# A nanobody against a DUF771 protein from Sporolactobacillus

The surface this nanobody covers is made of two helical stretches and the loops that follow them, mixing aromatic rings with charged side chains. It belongs to a DUF771 domain-containing protein from Sporolactobacillus. All structures and binding effects here are computed predictions, not experimental observations.

Target sequence: MEQDKTFWNFKDLEQHTGYKYLWLTRNILFRPEWRKKLDADNGGPVFYPRRPGQRWKFIAEPMEQFLKDNFKDLFREAG

Starting nanobody: QVQLVESGGALVQPGGSLRLSCAASGFTLSDYLTRWYRQAPGKEREWVAGMLASGRITSYEDSVKGRFTISRDDARNTVYLQMNSLKPEDTAVYYCNVFGDDDYWGQGTQVTVSS

Modelled complex:
Amino acid sequence: MEQDKTFWNFKDLEQHTGYKYLWLTRNILFRPEWRKKLDADNGGPVFYPRRPGQRWKFIAEPMEQFLKDNFKDLFREAG
Amino acid sequence: QVQLVESGGALVQPGGSLRLSCAASGFTLSDYLTRWYRQAPGKEREWVAGMLASGRITSYEDSVKGRFTISRDDARNTVYLQMNSLKPEDTAVYYCNVFGDDDYWGQGTQVTVSS
Repeated sequence: MEQDKTFWNFKDLEQHTGYKYLWLTRNILFRPEWRKKLDADNGGPVFYPRRPGQRWKFIAEPMEQFLKDNFKDLFREAG
Repeated sequence: QVQLVESGGALVQPGGSLRLSCAASGFTLSDYLTRWYRQAPGKEREWVAGMLASGRITSYEDSVKGRFTISRDDARNTVYLQMNSLKPEDTAVYYCNVFGDDDYWGQGTQVTVSS
């Protein structure tokens, strides 16, 4: 795998994490406590779709750093 | 019949090194998040290190950062924890954990760091 896209699409996020769209949106991307840090409108790495059909975009390096910095809190034990 | 089997725990002197292994059977490790936890006597189990499915994204508890390294050998379906510069405070039973539909845990392997 060549190392560095500057931007990830959602499939890239799924491949890196091992989780699928529904899990990632429910447990991370649409959680208010994470969204306020992640949303590009607040200086974060995630461009949230604002209209139907608009695609997700992630700034790869800061998104990777966010996942590393918040790992234990983002990926809690099941049940 | 999912199994996780840890090995490599031993008695070592402070400053020493160990490599723990967690061999998985019944599923493919690289499809899932893998983690190491540890539990010292009388304490709650604490997260030590984790690796997301691609293996590119790893993370560590602050007290082990720079000393411990999580890695994976996909051909052997095994995750490792390389532990360097060991301290008495690292004494614990170490568990590997895989997240799926349910959490899966190994039996643990004892690491003791003592003069």

Numbering is sequential along each chain, not by an antibody scheme. The site spans target residues Gln15 to Tyr19 and much of Glu64 to Gly79. Each variant is built on, and compared with, the best design so far, called the incumbent. All edits are in the binder.

## CDR2 beside the target's lysines

What happens when CDR2 serine 59 changes to aspartate?

Result: Predicted affinity is higher, and this variant becomes the incumbent. Ser59 hydrogen bonds to the backbone of target Lys68 and packs against Lys68 and Phe71. Asp59 keeps Phe71 but exchanges Lys68 for a salt bridge with Lys72, a charge pairing that plausibly drives the gain. Elsewhere, binder Tyr37 and Trp47 reach target Arg76 and binder Ala53 forms a backbone hydrogen bond with target Thr17, while a few other contacts lapse.

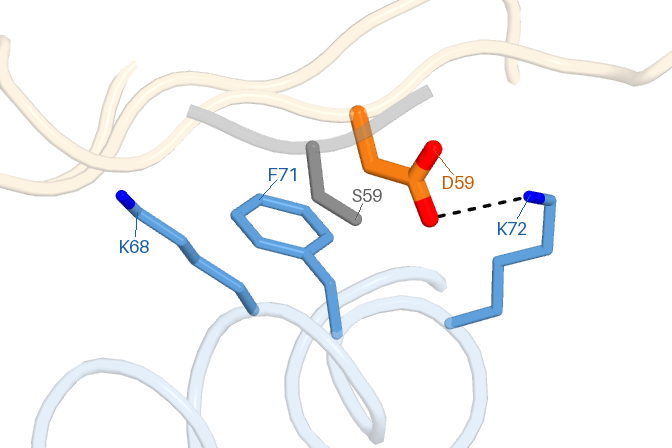
Serine 59 to aspartate near target Lys68, Phe71 and Lys72, with the old side chain gray, the new one orange and target residues blue. Throughout, dashed lines are the polar contacts of just the one model drawn; the text follows the consensus of the predictions, so the two can differ.

## CDR3 and CDR1

How does CDR3 respond to changing glycine 100 to proline?

Result: The predicted effect is strongly negative. Gly100 has no steady target contact, yet the proline variant cannot be placed with confidence. Contacts do not explain this; proline may forbid a backbone shape the loop needs.

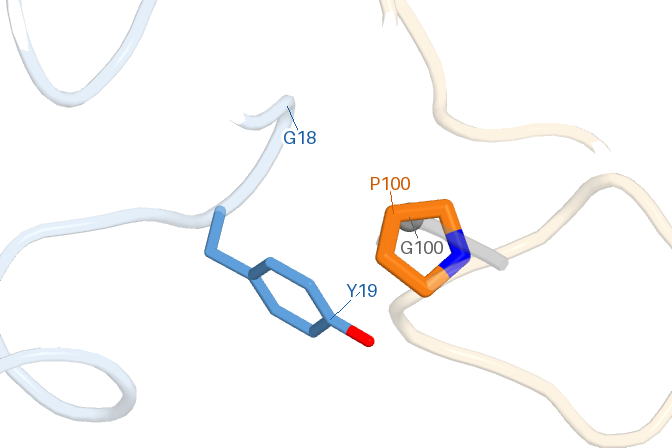
Glycine 100 to proline, overlaid on the earlier pose, near target Gly18 and Tyr19.

What about arginine 35 to aspartate in CDR1, together with aspartate 101 to asparagine in CDR3?

Result: The pair is computed to be highly unfavorable. Arg35 hydrogen bonds to the backbone of target Phe75 and Glu77. Asp35 instead forms a salt bridge with target Arg76, and binder Tyr37 loses its bond to that residue. Position 101 gives up only a faint touch on target Lys20. The lost hydrogen bonds may outweigh the new bridge, though the edits cannot be separated.

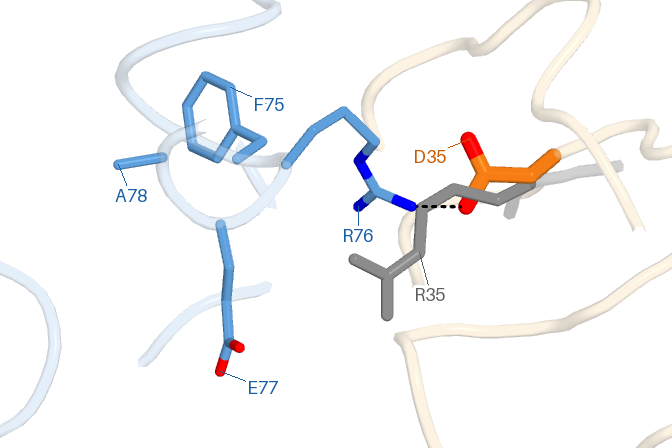
Arginine 35 to aspartate beside target Phe75, Arg76, Glu77 and Ala78.

How does CDR1 fare with leucine 33 to tryptophan and arginine 35 to lysine?

Result: Predicted affinity is much lower. Leu33 packs against target Tyr19 and Phe75, next to Arg35's backbone bonds, but the variant has no reliable pose. Tryptophan adds bulk, and lysine keeps the charge with fewer hydrogen-bond donors, so either could be responsible.

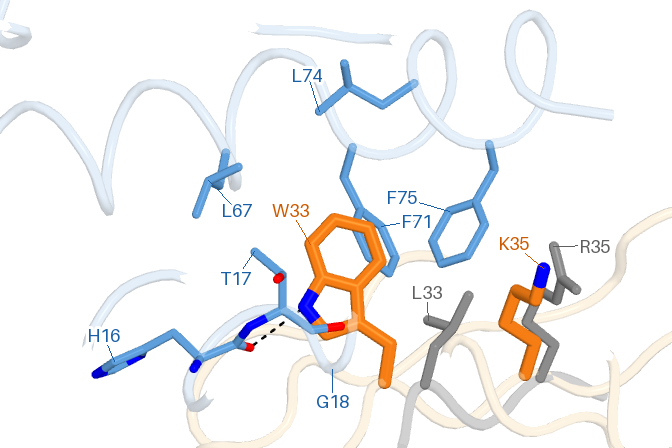
Leucine 33 to tryptophan and arginine 35 to lysine, with target residues including Thr17, Phe71 and Phe75.

## CDR2 along the helix

What follows from changing isoleucine 57 to alanine?

Result: The edit is computed to be very unfavorable. Ile57 lies against target Glu64, Leu67, Lys68 and Phe71, whereas the alanine variant's placement is uncertain. A methyl group is probably too small to cover this helical face.

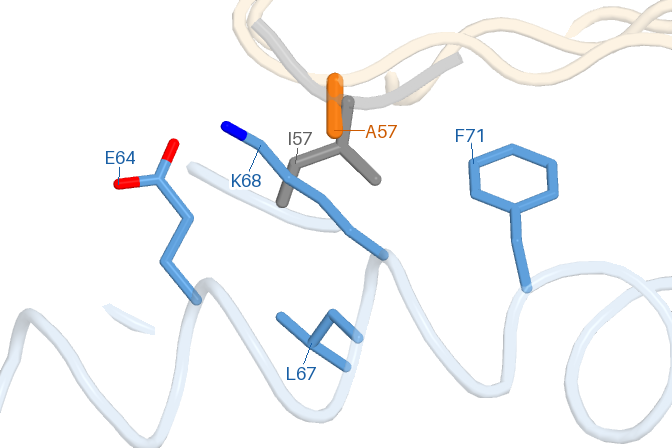
Isoleucine 57 to alanine facing target Glu64, Leu67, Lys68 and Phe71.

And aspartate 59 to isoleucine?

Result: Predicted affinity is far lower. Ile59 packs against target Lys68 and Phe71, but the Lys72 salt bridge disappears, along with the Arg76 and Thr17 contacts that arrived with Asp59. Hydrophobic packing seems a poor substitute for charge here.

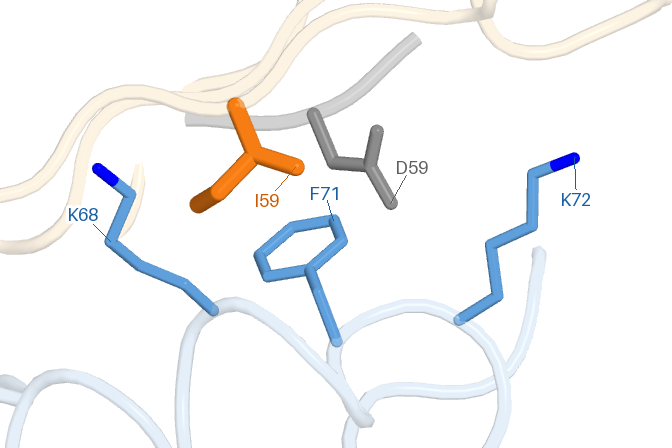
Aspartate 59 to isoleucine near target Lys68, Phe71 and Lys72.

## Around target His16 and Phe75

What do tyrosine 32 to aspartate in CDR1 and alanine 53 to serine in CDR2 do together?

Result: Their predicted effect is strongly negative. Tyr32 only grazes target Gly18, while Ala53 makes backbone-to-backbone hydrogen bonds with target His16 and Thr17. No trustworthy pose emerges, and the loss cannot be assigned to either edit.

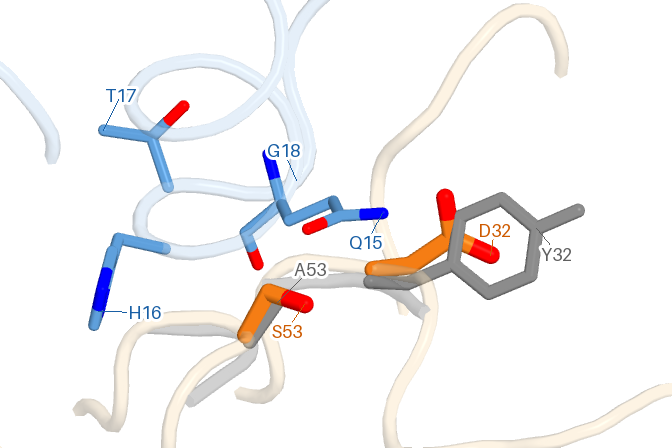
Tyrosine 32 to aspartate and alanine 53 to serine, overlaid on the earlier pose, beside target Gln15 to Gly18.

What if the only edit is alanine 53 to histidine?

Result: This is computed to be highly unfavorable, with no dependable binding arrangement. The bonds to target His16 and Thr17 require the two backbones to lie close, which may leave no room for a ring.

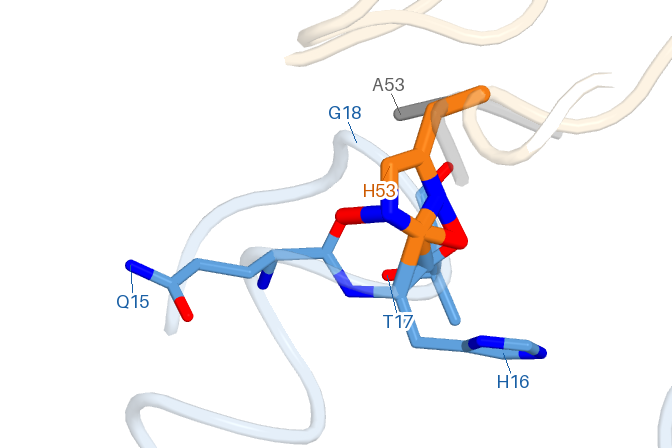
Alanine 53 to histidine beside target Gln15, His16, Thr17 and Gly18.

How does leucine 33 to tryptophan behave alone?

Result: Predicted affinity is much lower, and the pose is again uncertain. The space that leucine fills against target Tyr19 and Phe75 is probably too tight for an indole. This edit could account for the earlier paired loss, leaving the effect of Lys35 unknown.

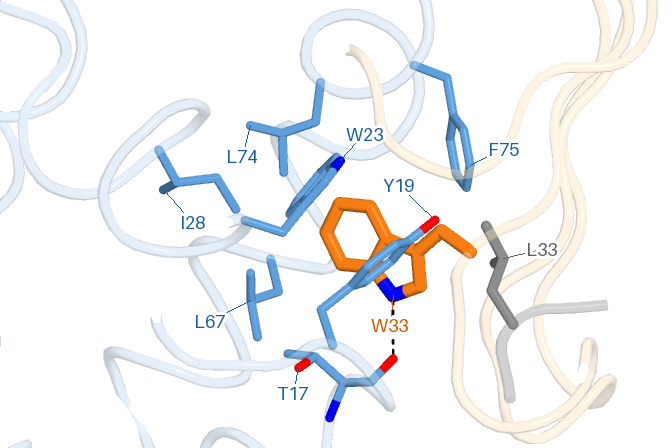
Leucine 33 to tryptophan among target residues including Tyr19, Trp23 and Phe75.

What comes of arginine 35 to glycine with CDR2 serine 54 to leucine?

Result: The predicted effect is large and negative, and the complex is not confidently modelled. Glycine removes the side chain that bonds to the target backbone, and leucine removes the hydroxyl from a residue that hydrogen bonds to target His16. Either loss could matter.

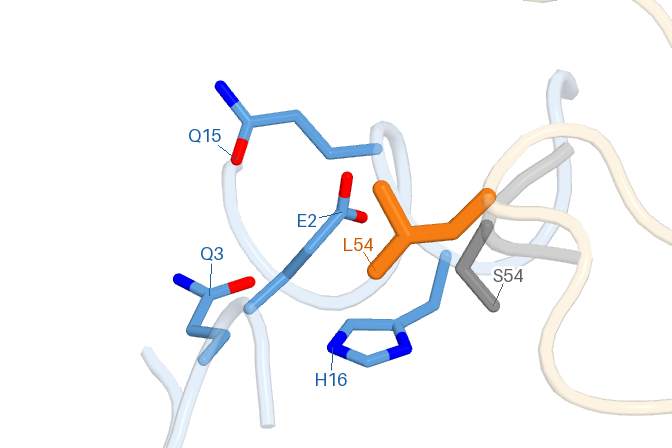
Serine 54 to leucine near target Glu2, Gln3, Gln15 and His16.

## CDR2 and CDR3

What happens with aspartate 59 to serine plus CDR3 aspartate 103 to serine?

Result: Predicted affinity is lower. Ser59 regains its bond to the backbone of target Lys68 but gives up the Lys72 salt bridge, and binder Tyr37 and Trp47 lose target Arg76. Position 103 only brushes the target in either form, so position 59 is the likelier cause.

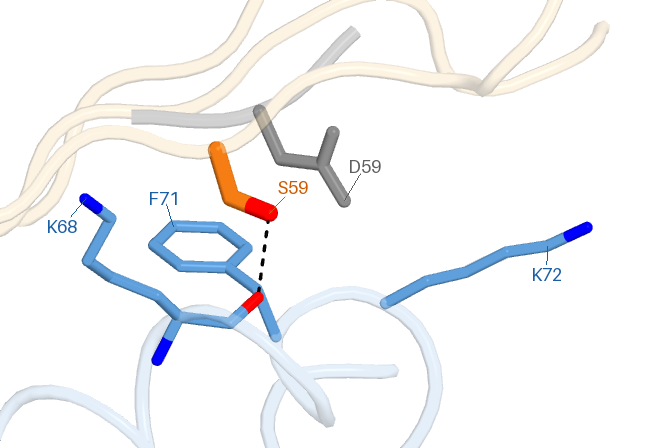
Aspartate 59 to serine near target Lys68, Phe71 and Lys72.

How does CDR2 take serine 54 to aspartate and threonine 58 to isoleucine?

Result: The pair is computed to be favorable, and both edits enter the incumbent. Asp54 keeps serine's hydrogen bonds and packing with target His16, and Ile58, like threonine, scarcely reaches target Phe71. The unchanged contacts do not explain the gain. A carboxylate may suit histidine, but neither edit can claim the credit alone.

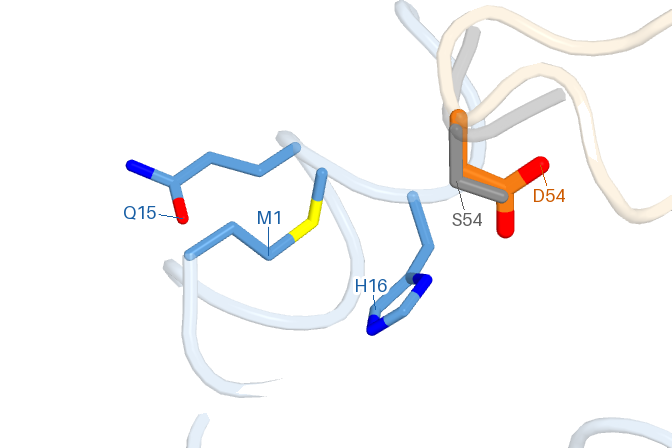
Serine 54 to aspartate near target Met1, Gln15 and His16.

What about alanine 53 to tyrosine with CDR3 phenylalanine 99 to isoleucine?

Result: The predicted effect is strongly negative, and no reliable pose is found. The incumbent's Phe99 packs against target Tyr19 and Gly79. Tyr53 may crowd the backbone pairing, as suspected for histidine, but Ile99 could also contribute.

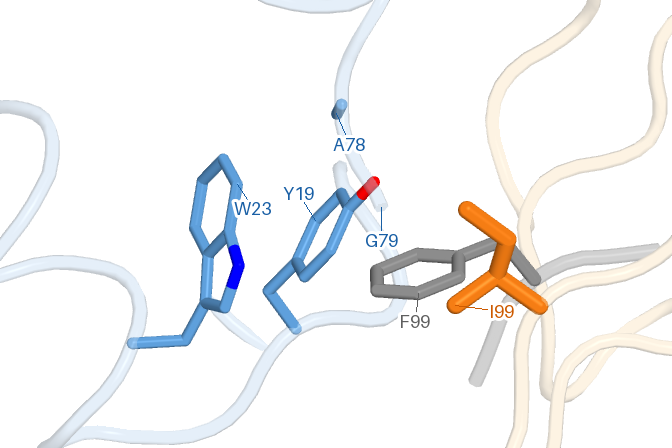
Phenylalanine 99 to isoleucine, overlaid on the earlier pose, near target Tyr19, Trp23, Ala78 and Gly79.

## Around the target's aromatic residues

What does CDR2 leucine 52 to asparagine do?

Result: Predicted affinity is far lower. Leu52 nestles against target Thr17, Phe71 and Phe75, while the asparagine variant lacks a dependable pose. Burying a polar amide against these rings is probably costly.

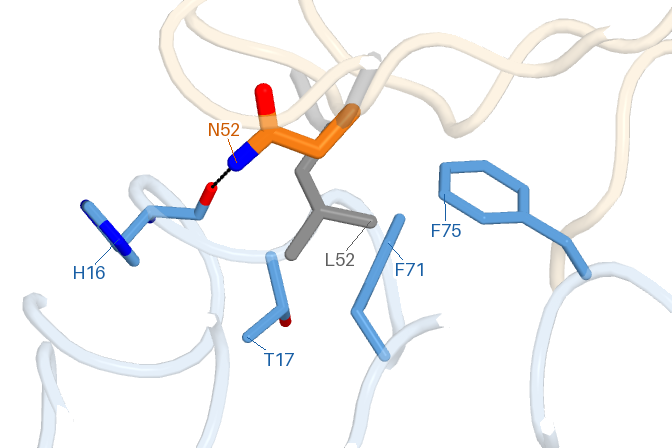
Leucine 52 to asparagine near target His16, Thr17, Phe71 and Phe75.

And phenylalanine 99 to valine?

Result: The predicted effect is positive, making this the incumbent. Val99 keeps the contact with target Gly79 and loses the one with Tyr19, so added packing at this position is not the explanation. A smaller side chain may let the target's tail settle more easily. This also points toward Tyr53 as the problem in the Ile99 variant, without proving it.

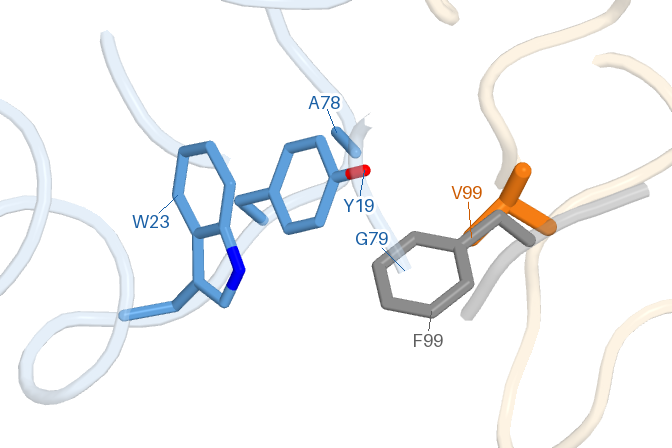
Phenylalanine 99 to valine near target Tyr19, Trp23, Ala78 and Gly79.

What follows from arginine 35 to phenylalanine?

Result: The edit is computed to be very unfavorable, with an uncertain pose. In this incumbent, Arg35 hydrogen bonds to the backbone of target Phe75, Arg76 and Ala78 and packs against Arg76. A phenyl ring cannot supply those bonds, which probably anchor the tail.

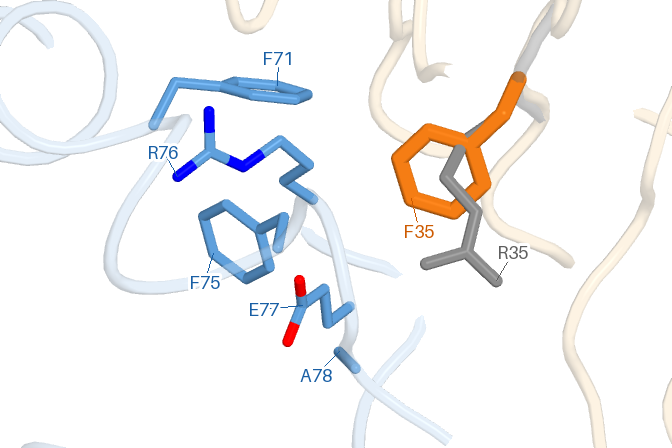
Arginine 35 to phenylalanine, overlaid on the earlier pose, near target Phe71 and Phe75 to Ala78.

How does leucine 52 to phenylalanine compare?

Result: Predicted affinity is much lower. Phe52 keeps target Thr17 and Phe71 and reaches Glu64 and Leu67, but loses Phe75. Binder Asp59 also loses its packing on Lys72, and binder Val99 on Gly79. The larger ring appears to displace the interface, suggesting that shape matters here as well as hydrophobicity.

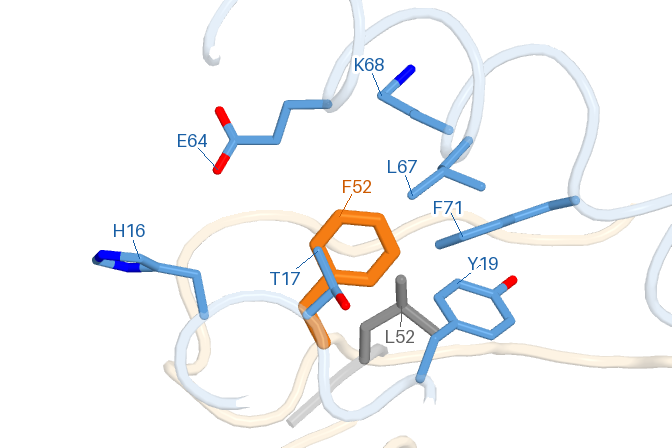
Leucine 52 to phenylalanine among target residues including Thr17, Glu64, Leu67 and Phe71.

## The whole interface

The best design carries serine 54 to aspartate, threonine 58 to isoleucine, serine 59 to aspartate and phenylalanine 99 to valine. Its predicted affinity is far higher than that of the starting nanobody, and its interface is confidently modelled.

Final nanobody: QVQLVESGGALVQPGGSLRLSCAASGFTLSDYLTRWYRQAPGKEREWVAGMLADGRIIDYEDSVKGRFTISRDDARNTVYLQMNSLKPEDTAVYYCNVVGDDDYWGQGTQVTVSS

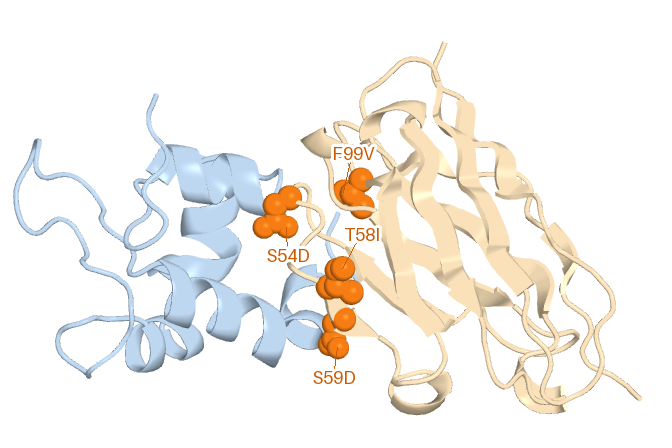
The final complex, with the target pale blue, the binder pale orange and side chains that differ from the start as orange spheres.

The predictions favor a closely fitted aliphatic core: binder Leu33, Leu52 and Ile57 against target Tyr19, Leu67, Phe71 and Phe75, flanked by framework Trp47. Around it, they favor Asp59 paired with target Lys72, and Arg35 donating hydrogen bonds to the backbone of the target's tail. Near target His16, they favor a small Ala53 and, as a pair, Asp54 with Ile58. At binder position 99, valine is preferred to phenylalanine.

They disfavor larger rings at binder positions 33, 52 and 53, a polar amide at 52, a shortened side chain at 57, proline at 100, and giving up either the negative charge at 59 or the hydrogen-bond donors at 35.